Designing an antibody against a STAS/SEC14 domain-containing protein

How can one binding surface cover exposed hydrocarbon while also satisfying the charges and backbone groups beside it? That is the problem at this site on a STAS/SEC14 domain-containing protein from Alphaproteobacteria, where helix, strand and loop bring nonpolar, acidic and basic residues together. Every structure and outcome here is computed, and none comes from a measurement.

The target sequence is: MLTIIPESDAVIAFEIDGRIDKDDVERVIAVVDTKLTERPGALSILVIVREVGMFTPAAIARDLQYSLGRFRDLSRFRRVAVVTDKSWVRSLVGLQDLAMPLVDIKAFALADDDIARLWVKNGNPAATF

The starting antibody Fv is: VH: EVQLVESGGGLVQPGGSLRLSCAASGFDIFEDDIHWVRQAPGKGLEWVASINTLFRYTSYADSVKGRFTISADTSKNTAYLQMNSLRAEDTAVYYCARFDVTAFDYWGQGTLVTVSS VL: DIQMTQSPSSLSASVGDRVTITCRASQSIDDYLAWYQQKPGKAPKLLIYSASTLQSGVPSRFSGSRSGTDFTLTISSLQPEDFATYYCQQVDNDPLTFGQGTKVEIK

In silico complex, binder last:
């Protein structure tokens, strides 16, 4: 299940806790597209991963690659915080990120959720470029 | 060919320090997680620490937290384990291993650390 | 922390025997479990990942299965080179944890 979290106008936040379906992915894409259309300037992403209900890392990597390919204007993103205790999620996301060299990406333990939220909000926008 | 080669083990007194190295070849440590796993003589495997340099993420077992520091030099394709305030219970063979999303698929040969008066 | 309880601690078997080793996770880890073989003085070797998928180059006499939080490594016909210690490991959640090991000895 994927839950969109209200955070701020410049931060797209969501939580993954269990299986993700096509409708979940489309909901995230719609939120991202709306923010890209309605706002100038940099956007940041906060994703909290508690549980993932997918069966294989290869299938998850393929679904993630597809989902990342659905976002337009990837150059508008500055920070991505990945909050998880799932060791394999961090390993998988690292392989996917080779195509996004301008994005400042960082992982956090679930216990550091508050630090991750501050990091995506309170960074110096000029310093992150 | 993927290879991991540990070095820096030896005999050290309690309270001492030692730095282990894990030289990687056949892959780029910037793109993969490197872990340290230890095995006390006649005992099982114990995870010690991990580093992901891309995500700037490190984590430690509770038994070593505050005493050990994992780091990496991506220009040398090498990971390190700085071990401070060593105790007799830290005596073990220390392996470095690559985490390939689902498992430790490549391991080094191990380096022995002996903490003894 | 996820505790991995492995049984038995040791077993004696003859060449040709079917050997079964069990590992239980203290909570759900889905299929994020690996099995390793370790011979004396050597590093562990990956046998099985994702609970049931054989690593490349591992003989087909090795198999893995899952039932809920119970995981099983099976050697269908034990060979002389299979006398070793076997470890399970969960790779779902930090900290990554191993079972205590199962020593398979010649009878």
């Amino acid at each position: 299940m994927l839950t969109i979290i209200p955070e701020s106008d410049a931060v797209i936040a969501f939580e993954i806790d269990g299986r993700i379906d096509k409708d979940d992915v489309e909901r995230v894409i719609a939120v991202v597209d709306t923010k890209l259309t309605e706002r100038p300037g940099a956007l940041s992403i906060l994703v909290i991963v508690r549980e993932v209900g997918m069966f294989t890392p290869a299938a998850i990597a393929r679904d993630l690659q597809y989902s990342l390919g659905r976002f337009r204007d990837l150059s508008r993103f500055r920070r991505v915080a990945v909050v998880t205790d799932k060791s394999w999620v961090r390993s998988l996301v690292g392989l996917q990120d080779l195509a996004m060299p301008l994005v400042d990406i960082k992982a956090f333990a679930l216990a550091d959720d508050d630090i991750a939220r501050l990091w995506v909000k309170n960074g110096n926008p000029a310093a992150t470029f | 060919e993927v290879q991991l080669v540990e070095s820096g083990g030896g005999l050290v007194q309690p309270g001492g320090s030692l730095r282990l190295s894990c030289a990687a070849s056949g892959f780029d440590i910037f793109e993969d997680d490197i872990h340290w796993v230890r095995q006390a003589p006649g005992k099982g495997l114990e995870w010690v620490a991990s580093i992901n340099t891309l995500f700037r993420y490190t984590s430690y077992a509770d038994s070593v937290k505050g005493r050990f520091t994992i780091s990496a030099d991506t220009s040398k394709n090498t990971a390190y384990l700085q071990m401070n305030s060593l105790r007799a219970e830290d005596t073990a063979v220390y392996y470095c291993a690559r985490f390939d999303v689902t498992a430790f698929d490549y391991w080094g040969q191990g380096t022995l650390v002996t903490v003894s008066s | 922390d996820i505790q991995m309880t492995q049984s038995p601690s040791s077993l004696s078997a003859s060449v040709g025997d079917r050997v079964t080793i069990t590992c239980r996770a203290s909570q759900s880890i889905d299929d994020y479990l690996a099995w390793y073989q370790q011979k004396p003085g050597k590093a562990p070797k990956l046998l099985i990942y994702s609970a049931s998928t054989l690593q490349s180059g591992v003989p087909s006499r090795f198999s893995g299965s899952r039932s809920g939080t119970d995981f099983t490594l099976t050697i269908s016909s034990l060979q002389p080179e299979d006398f070793a210690t076997y470890y399970c490991q969960q790779v779902d959640n930090d900290p990554l944890t191993f079972g205590q090991g199962t020593k398979v000895e010649i009878k």

Antibody residues are marked HC (heavy chain) or LC (light chain) and numbered sequentially along each chain. Unmarked residues belong to the target. Each mutant is compared with the parent, the best design so far.

1. What does HC E31Y do in CDR-H1? It makes the modelled interaction weaker. HC Glu31 has no consistent contact with the target, and the mutant cannot be placed reliably, so the contacts offer no explanation. The parent is kept.

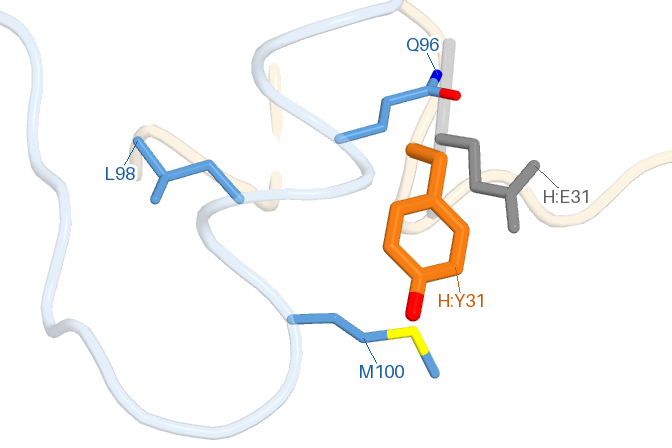
HC E31Y is shown with target Gln96, Leu98 and Met100, with the old side chain gray, the new one orange and target residues blue, as in all close-ups. Dashes in these pictures mark polar contacts in a single prediction; the discussion ignores those that don't recur across predictions.

2. How does LC Y32M fare in CDR-L1? The modelled interaction gets much stronger, and this mutant becomes the parent. Methionine rests against Pro57 and Trp88, just as tyrosine does. Nearby, LC Asp92 trades its packing on Lys86 and its hydrogen bond to Trp88 for backbone hydrogen bonds to both, and LC Asp94 settles against Asp85. A flexible side chain with no hydroxyl may suit the two nonpolar rings better and let CDR-L3 adjust.

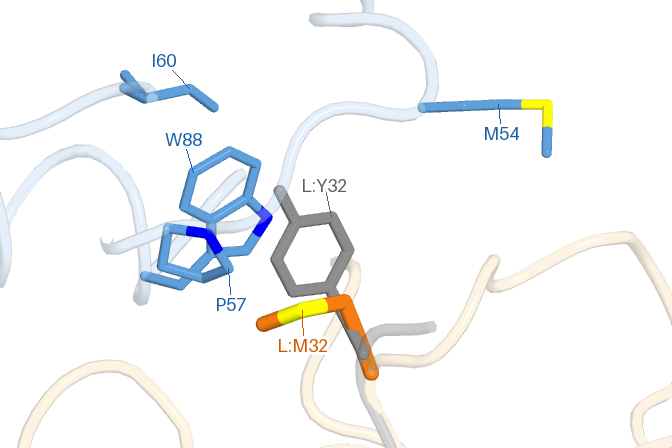
LC Y32M is shown with target Met54, Pro57, Ile60 and Trp88.

3. What follows from HC D33E + D100H, in CDR-H1 and CDR-H3? The pair is expected to help, and both mutations are carried forward. HC Asp33 lies against Ser91, whereas glutamate, one carbon longer, forms a salt bridge with Arg90. HC Asp100 only grazes Ser91 and Leu95, while histidine packs against Leu95. HC Phe55 also exchanges contact with Arg90 for Lys106, and LC Asp94 eases away from the charge of Asp85. The salt bridge is a plausible contributor, but this mutant cannot apportion the credit.

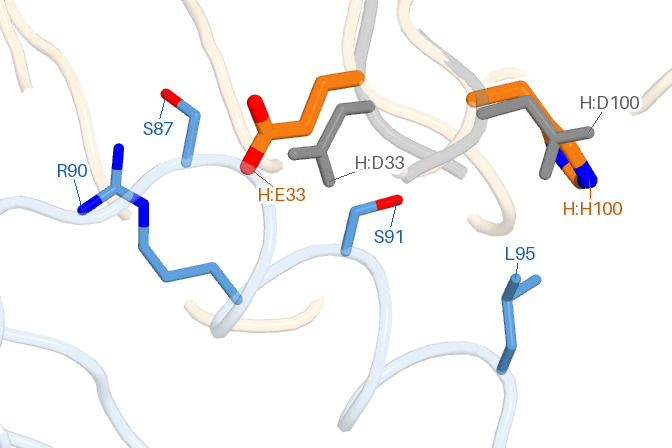
HC D33E + D100H is shown with target Ser87, Arg90, Ser91 and Leu95.

4. What if LC M32Y restores the tyrosine in this parent? The modelled interaction weakens, so methionine stays. Here LC Met32 touches only Trp88, while tyrosine reaches both Pro57 and Trp88, and HC Phe55 regains Arg90. The added contacts do not explain the loss, which suggests that the character of the side chain matters more than how much it touches.

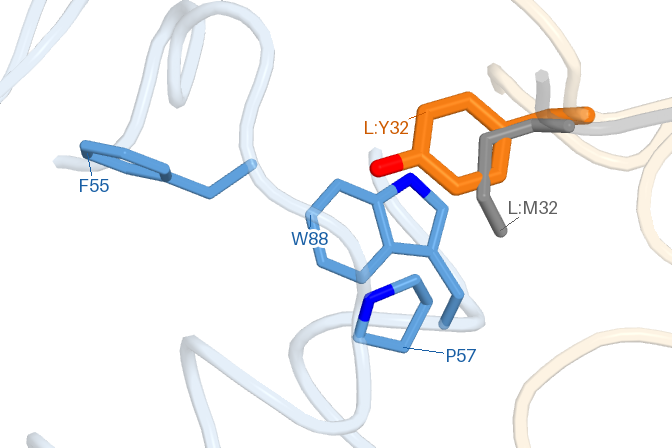
LC M32Y is shown with target Phe55, Pro57 and Trp88.

5. What is the effect of HC F55L in CDR-H2? It strengthens the modelled interaction and joins the parent. Leucine keeps the contacts with Val93, Ile105 and Ala107, including the backbone-to-backbone hydrogen bond with Ala107. It gives up Gly94 and Lys106 and picks up Arg90, while HC Leu54 draws back from Gly94. The smaller aliphatic side chain probably fits more comfortably than a ring where the target's helix meets its strand.

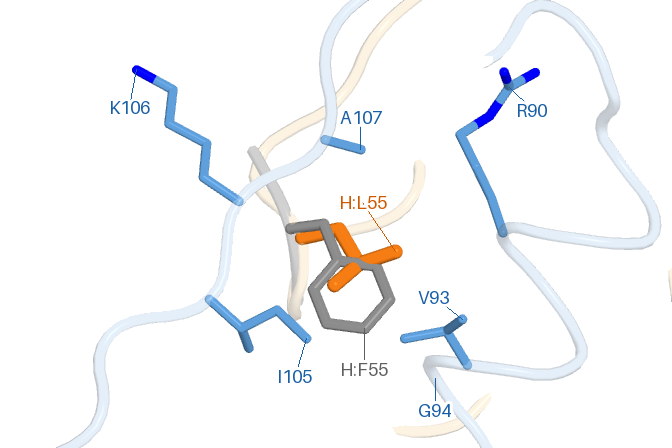
HC F55L is shown with target Arg90, Val93, Gly94, Ile105, Lys106 and Ala107.

6. How does CDR-H2 respond to HC L55I + Y57R? This pair is expected to hurt badly and is dropped. Isoleucine loses Val93 and the backbone bond with Ala107, and HC Arg56 loses its hydrogen bond to the Ile105 backbone. HC Arg57 lacks the tyrosine's contact with Phe108 and brings a positive charge close to Arg90. Branching near the backbone may disturb the pairing with the strand, and repulsion may add to the cost, but the two effects are not separated.

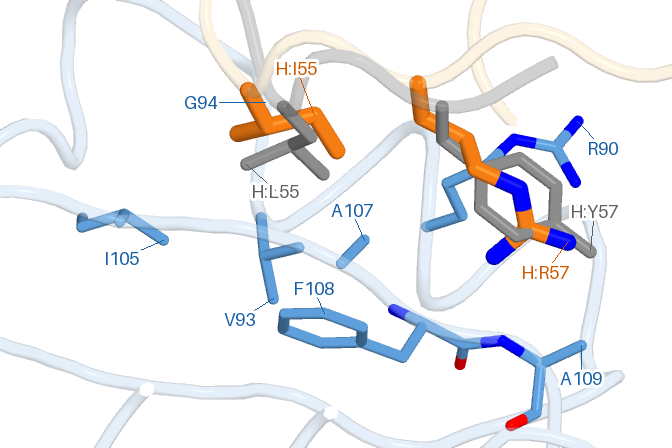
HC L55I + Y57R is shown with target Arg90, Val93, Ile105, Ala107 and Phe108.

7. What does HC H100E do in CDR-H3? The modelled interaction is about the same, and the parent keeps histidine. Glutamate lies against Leu95 as histidine does. Since such different side chains serve alike, this contact seems to need neither a ring nor a particular charge.

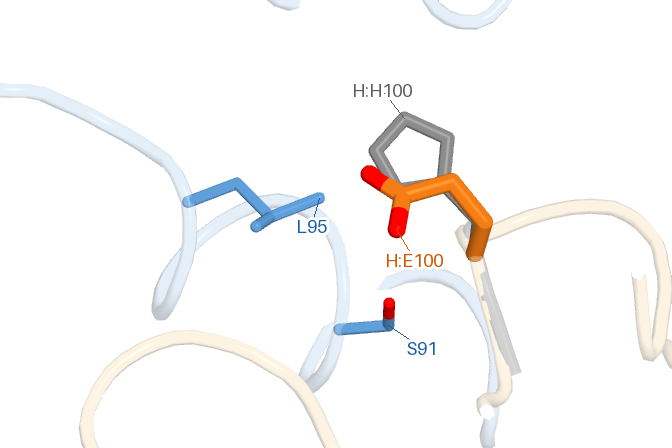
HC H100E is shown with target Ser91 and Leu95.

8. What comes of HC L55Y in CDR-H2? The result is a much weaker modelled interaction, and leucine stays. Tyrosine retains the leucine's partners, adds Leu95 and forms a hydrogen bond to the Val93 backbone, but HC Arg56 loses its bond to the Ile105 backbone. Phenylalanine also trails leucine here, so an aromatic ring may crowd the site, with the hydroxyl perhaps costly to bury.

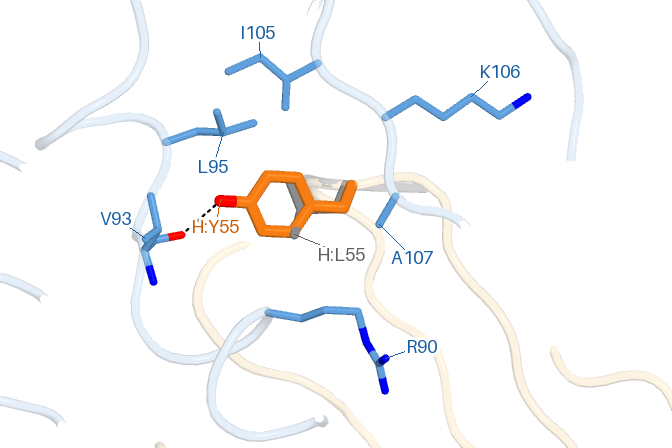
HC L55Y is shown with target Arg90, Val93, Leu95, Ile105 and Ala107.

9. How does LC D92W fare in CDR-L3? It is expected to hurt greatly, and the parent stands. Although close to the like charge of Glu51, LC Asp92 makes a salt bridge with Lys86 and backbone hydrogen bonds to Lys86 and Trp88. With tryptophan the antibody adopts a different pose, and the new ring lies against Pro57, Trp88, Ser91, Leu92 and Leu95. That packing apparently cannot replace polar contacts that help set the orientation.

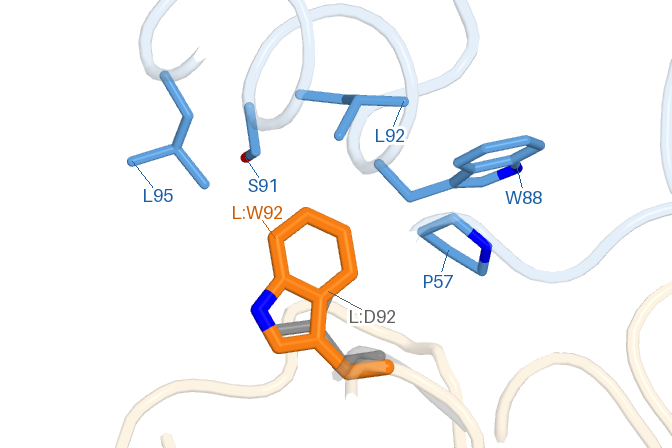
LC D92W is shown with target Pro57, Trp88, Ser91, Leu92 and Leu95, with the old binder laid onto the new pose.

10. What happens with HC L54V + R56E in CDR-H2? Little changes in predicted strength, and neither mutation is kept. Valine sits against Gly94, which HC Leu54 only brushes. HC Arg56 has a salt bridge with Asp104 and a bond to the Ile105 backbone, but lies near the positive Lys106; glutamate pairs with Lys106 instead. Elsewhere, some packing on Pro57, Trp88 and Ala109 is lost as LC Asp92 gains contacts. The exchanges may roughly cancel, with the strand offering a partner for either charge.

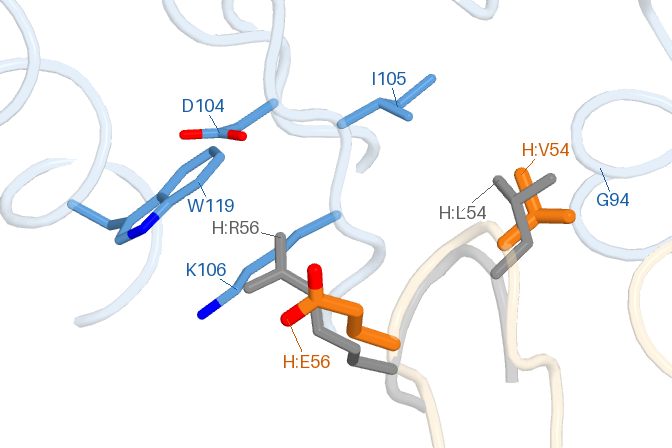
HC L54V + R56E is shown with target Gly94, Asp104, Ile105, Lys106 and Trp119.

11. What about HC N52R + Y57V in the same loop? The modelled interaction becomes far weaker, so the parent is retained. In the parent, HC Asn52 forms a hydrogen bond to the Arg90 backbone, and HC Tyr57 covers Arg90, Ala107, Phe108 and Ala109. The mutant has no trustworthy pose. A positive charge near Arg90 and the loss of a broad ring are therefore only possible causes.

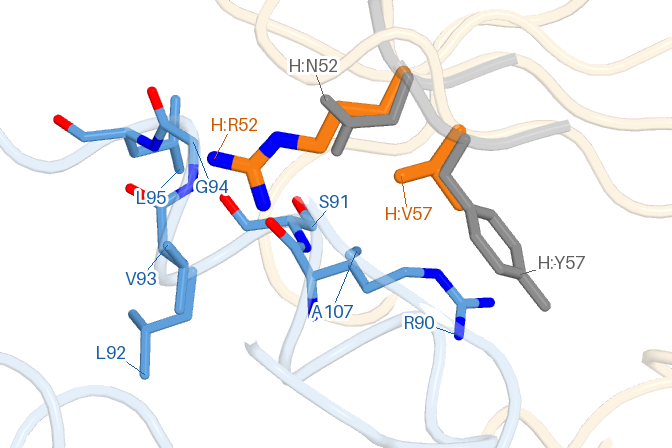
HC N52R + Y57V is shown laid onto the parent's pose, with target Arg90, Ser91, Val93, Gly94 and Ala107.

12. What does LC D30Y do in CDR-L1? It is expected neither to help nor to hurt appreciably, and is not adopted. The aspartate skims Val52, Gly53 and Met54, while tyrosine rests on Gly53 and forms a hydrogen bond with Glu51. Such contacts at the rim may do little more than replace those with water.

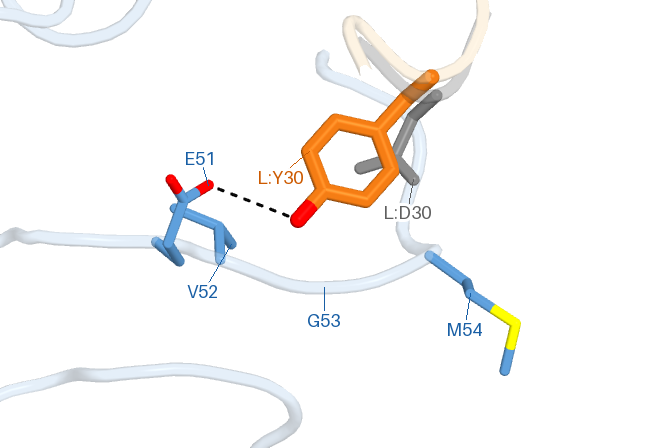
LC D30Y is shown with target Glu51, Val52, Gly53 and Met54.

13. What results from HC L55G + LC D94E, in CDR-H2 and CDR-L3? The modelled interaction weakens sharply, and both are discarded. Glycine removes the side chain that meets Arg90, Val93, Ile105 and Ala107. Glutamate lengthens LC Asp94, which in the parent bonds backbone to backbone with Asp85, hydrogen-bonds to Ser87 and forms a salt bridge with Arg90. Either mutation could be responsible, and the mutant's pose is too uncertain to show new contacts.

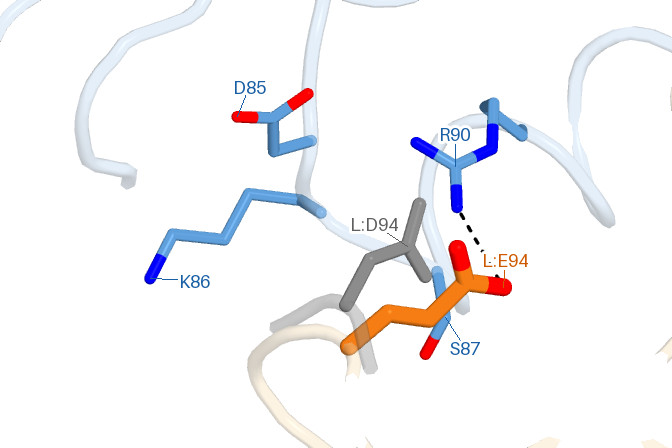
LC D94E is shown with target Asp85, Lys86, Ser87 and Arg90.

14. How does HC E31Y + LC M32F fare, in CDR-H1 and CDR-L1? The modelled interaction holds roughly level, and the parent stays. HC Glu31 only grazes Gly94 and Leu95, whereas tyrosine packs against Asp97 and hydrogen-bonds to it. Phenylalanine keeps the methionine's contacts with Pro57 and Trp88, and LC Asp92 gains a hydrogen bond to Trp88. This hints that the drawback of LC Tyr32 is its hydroxyl, though the two mutations could be offsetting each other.

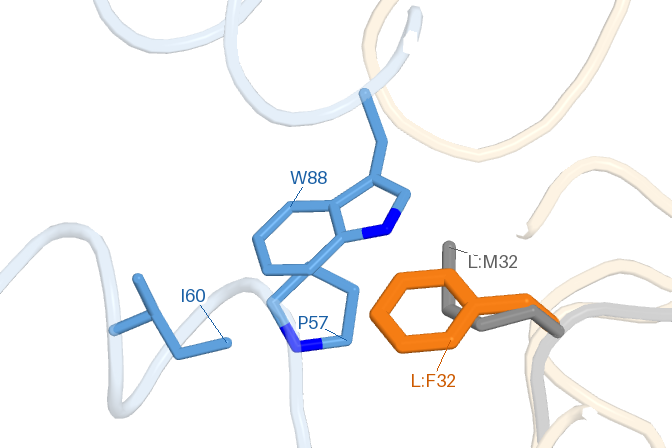
LC M32F is shown with target Pro57, Ile60 and Trp88.

The best design overall is mutant 5, carrying HC D33E + F55L + D100H and LC Y32M. Its modelled interaction is much stronger than that of the starting antibody, and its interface is predicted with confidence.

Its sequence is: VH: EVQLVESGGGLVQPGGSLRLSCAASGFDIFEDEIHWVRQAPGKGLEWVASINTLLRYTSYADSVKGRFTISADTSKNTAYLQMNSLRAEDTAVYYCARFHVTAFDYWGQGTLVTVSS VL: DIQMTQSPSSLSASVGDRVTITCRASQSIDDMLAWYQQKPGKAPKLLIYSASTLQSGVPSRFSGSRSGTDFTLTISSLQPEDFATYYCQQVDNDPLTFGQGTKVEIK

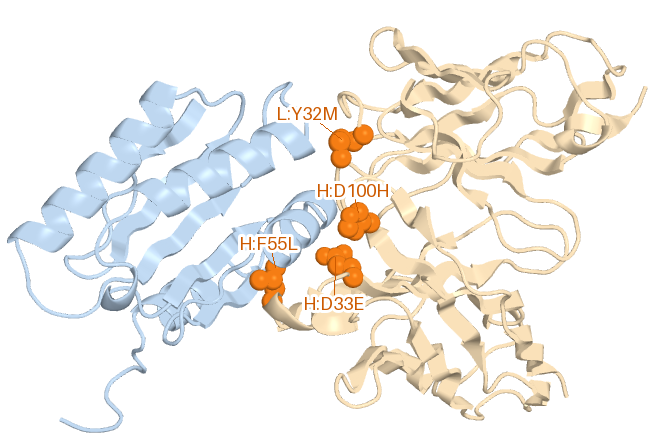
The final complex is shown with the target pale blue, the antibody pale orange and the side chains that differ from the start as orange spheres.

What does this target want from a binder? Where helix meets strand, the predictions favor a medium aliphatic side chain, HC Leu55, with its backbone bonded to Ala107 and the broad ring of HC Tyr57 nearby. Over Pro57 and Trp88 they favor the nonpolar LC Met32, with phenylalanine a possible alternative, alongside HC Phe99, HC Val101 and HC Thr102, which remain untested. They also favor keeping the short acids LC Asp92 and LC Asp94 opposite Lys86 and Arg90, although the latter is changed only in a pair. HC Glu33 and HC His100 are expected to help together, but in the final model the glutamate rests on Ser91 without its salt bridge.

The predictions argue against aromatic rings in place of HC Leu55, tyrosine in place of LC Met32 and tryptophan in place of LC Asp92. Less certainly, they discourage new positive charge near Arg90 and the loss of HC Tyr57. Added contacts alone are a poor guide to predicted strength, which seems to depend more on side chains that fit while preserving the backbone hydrogen bonds around them.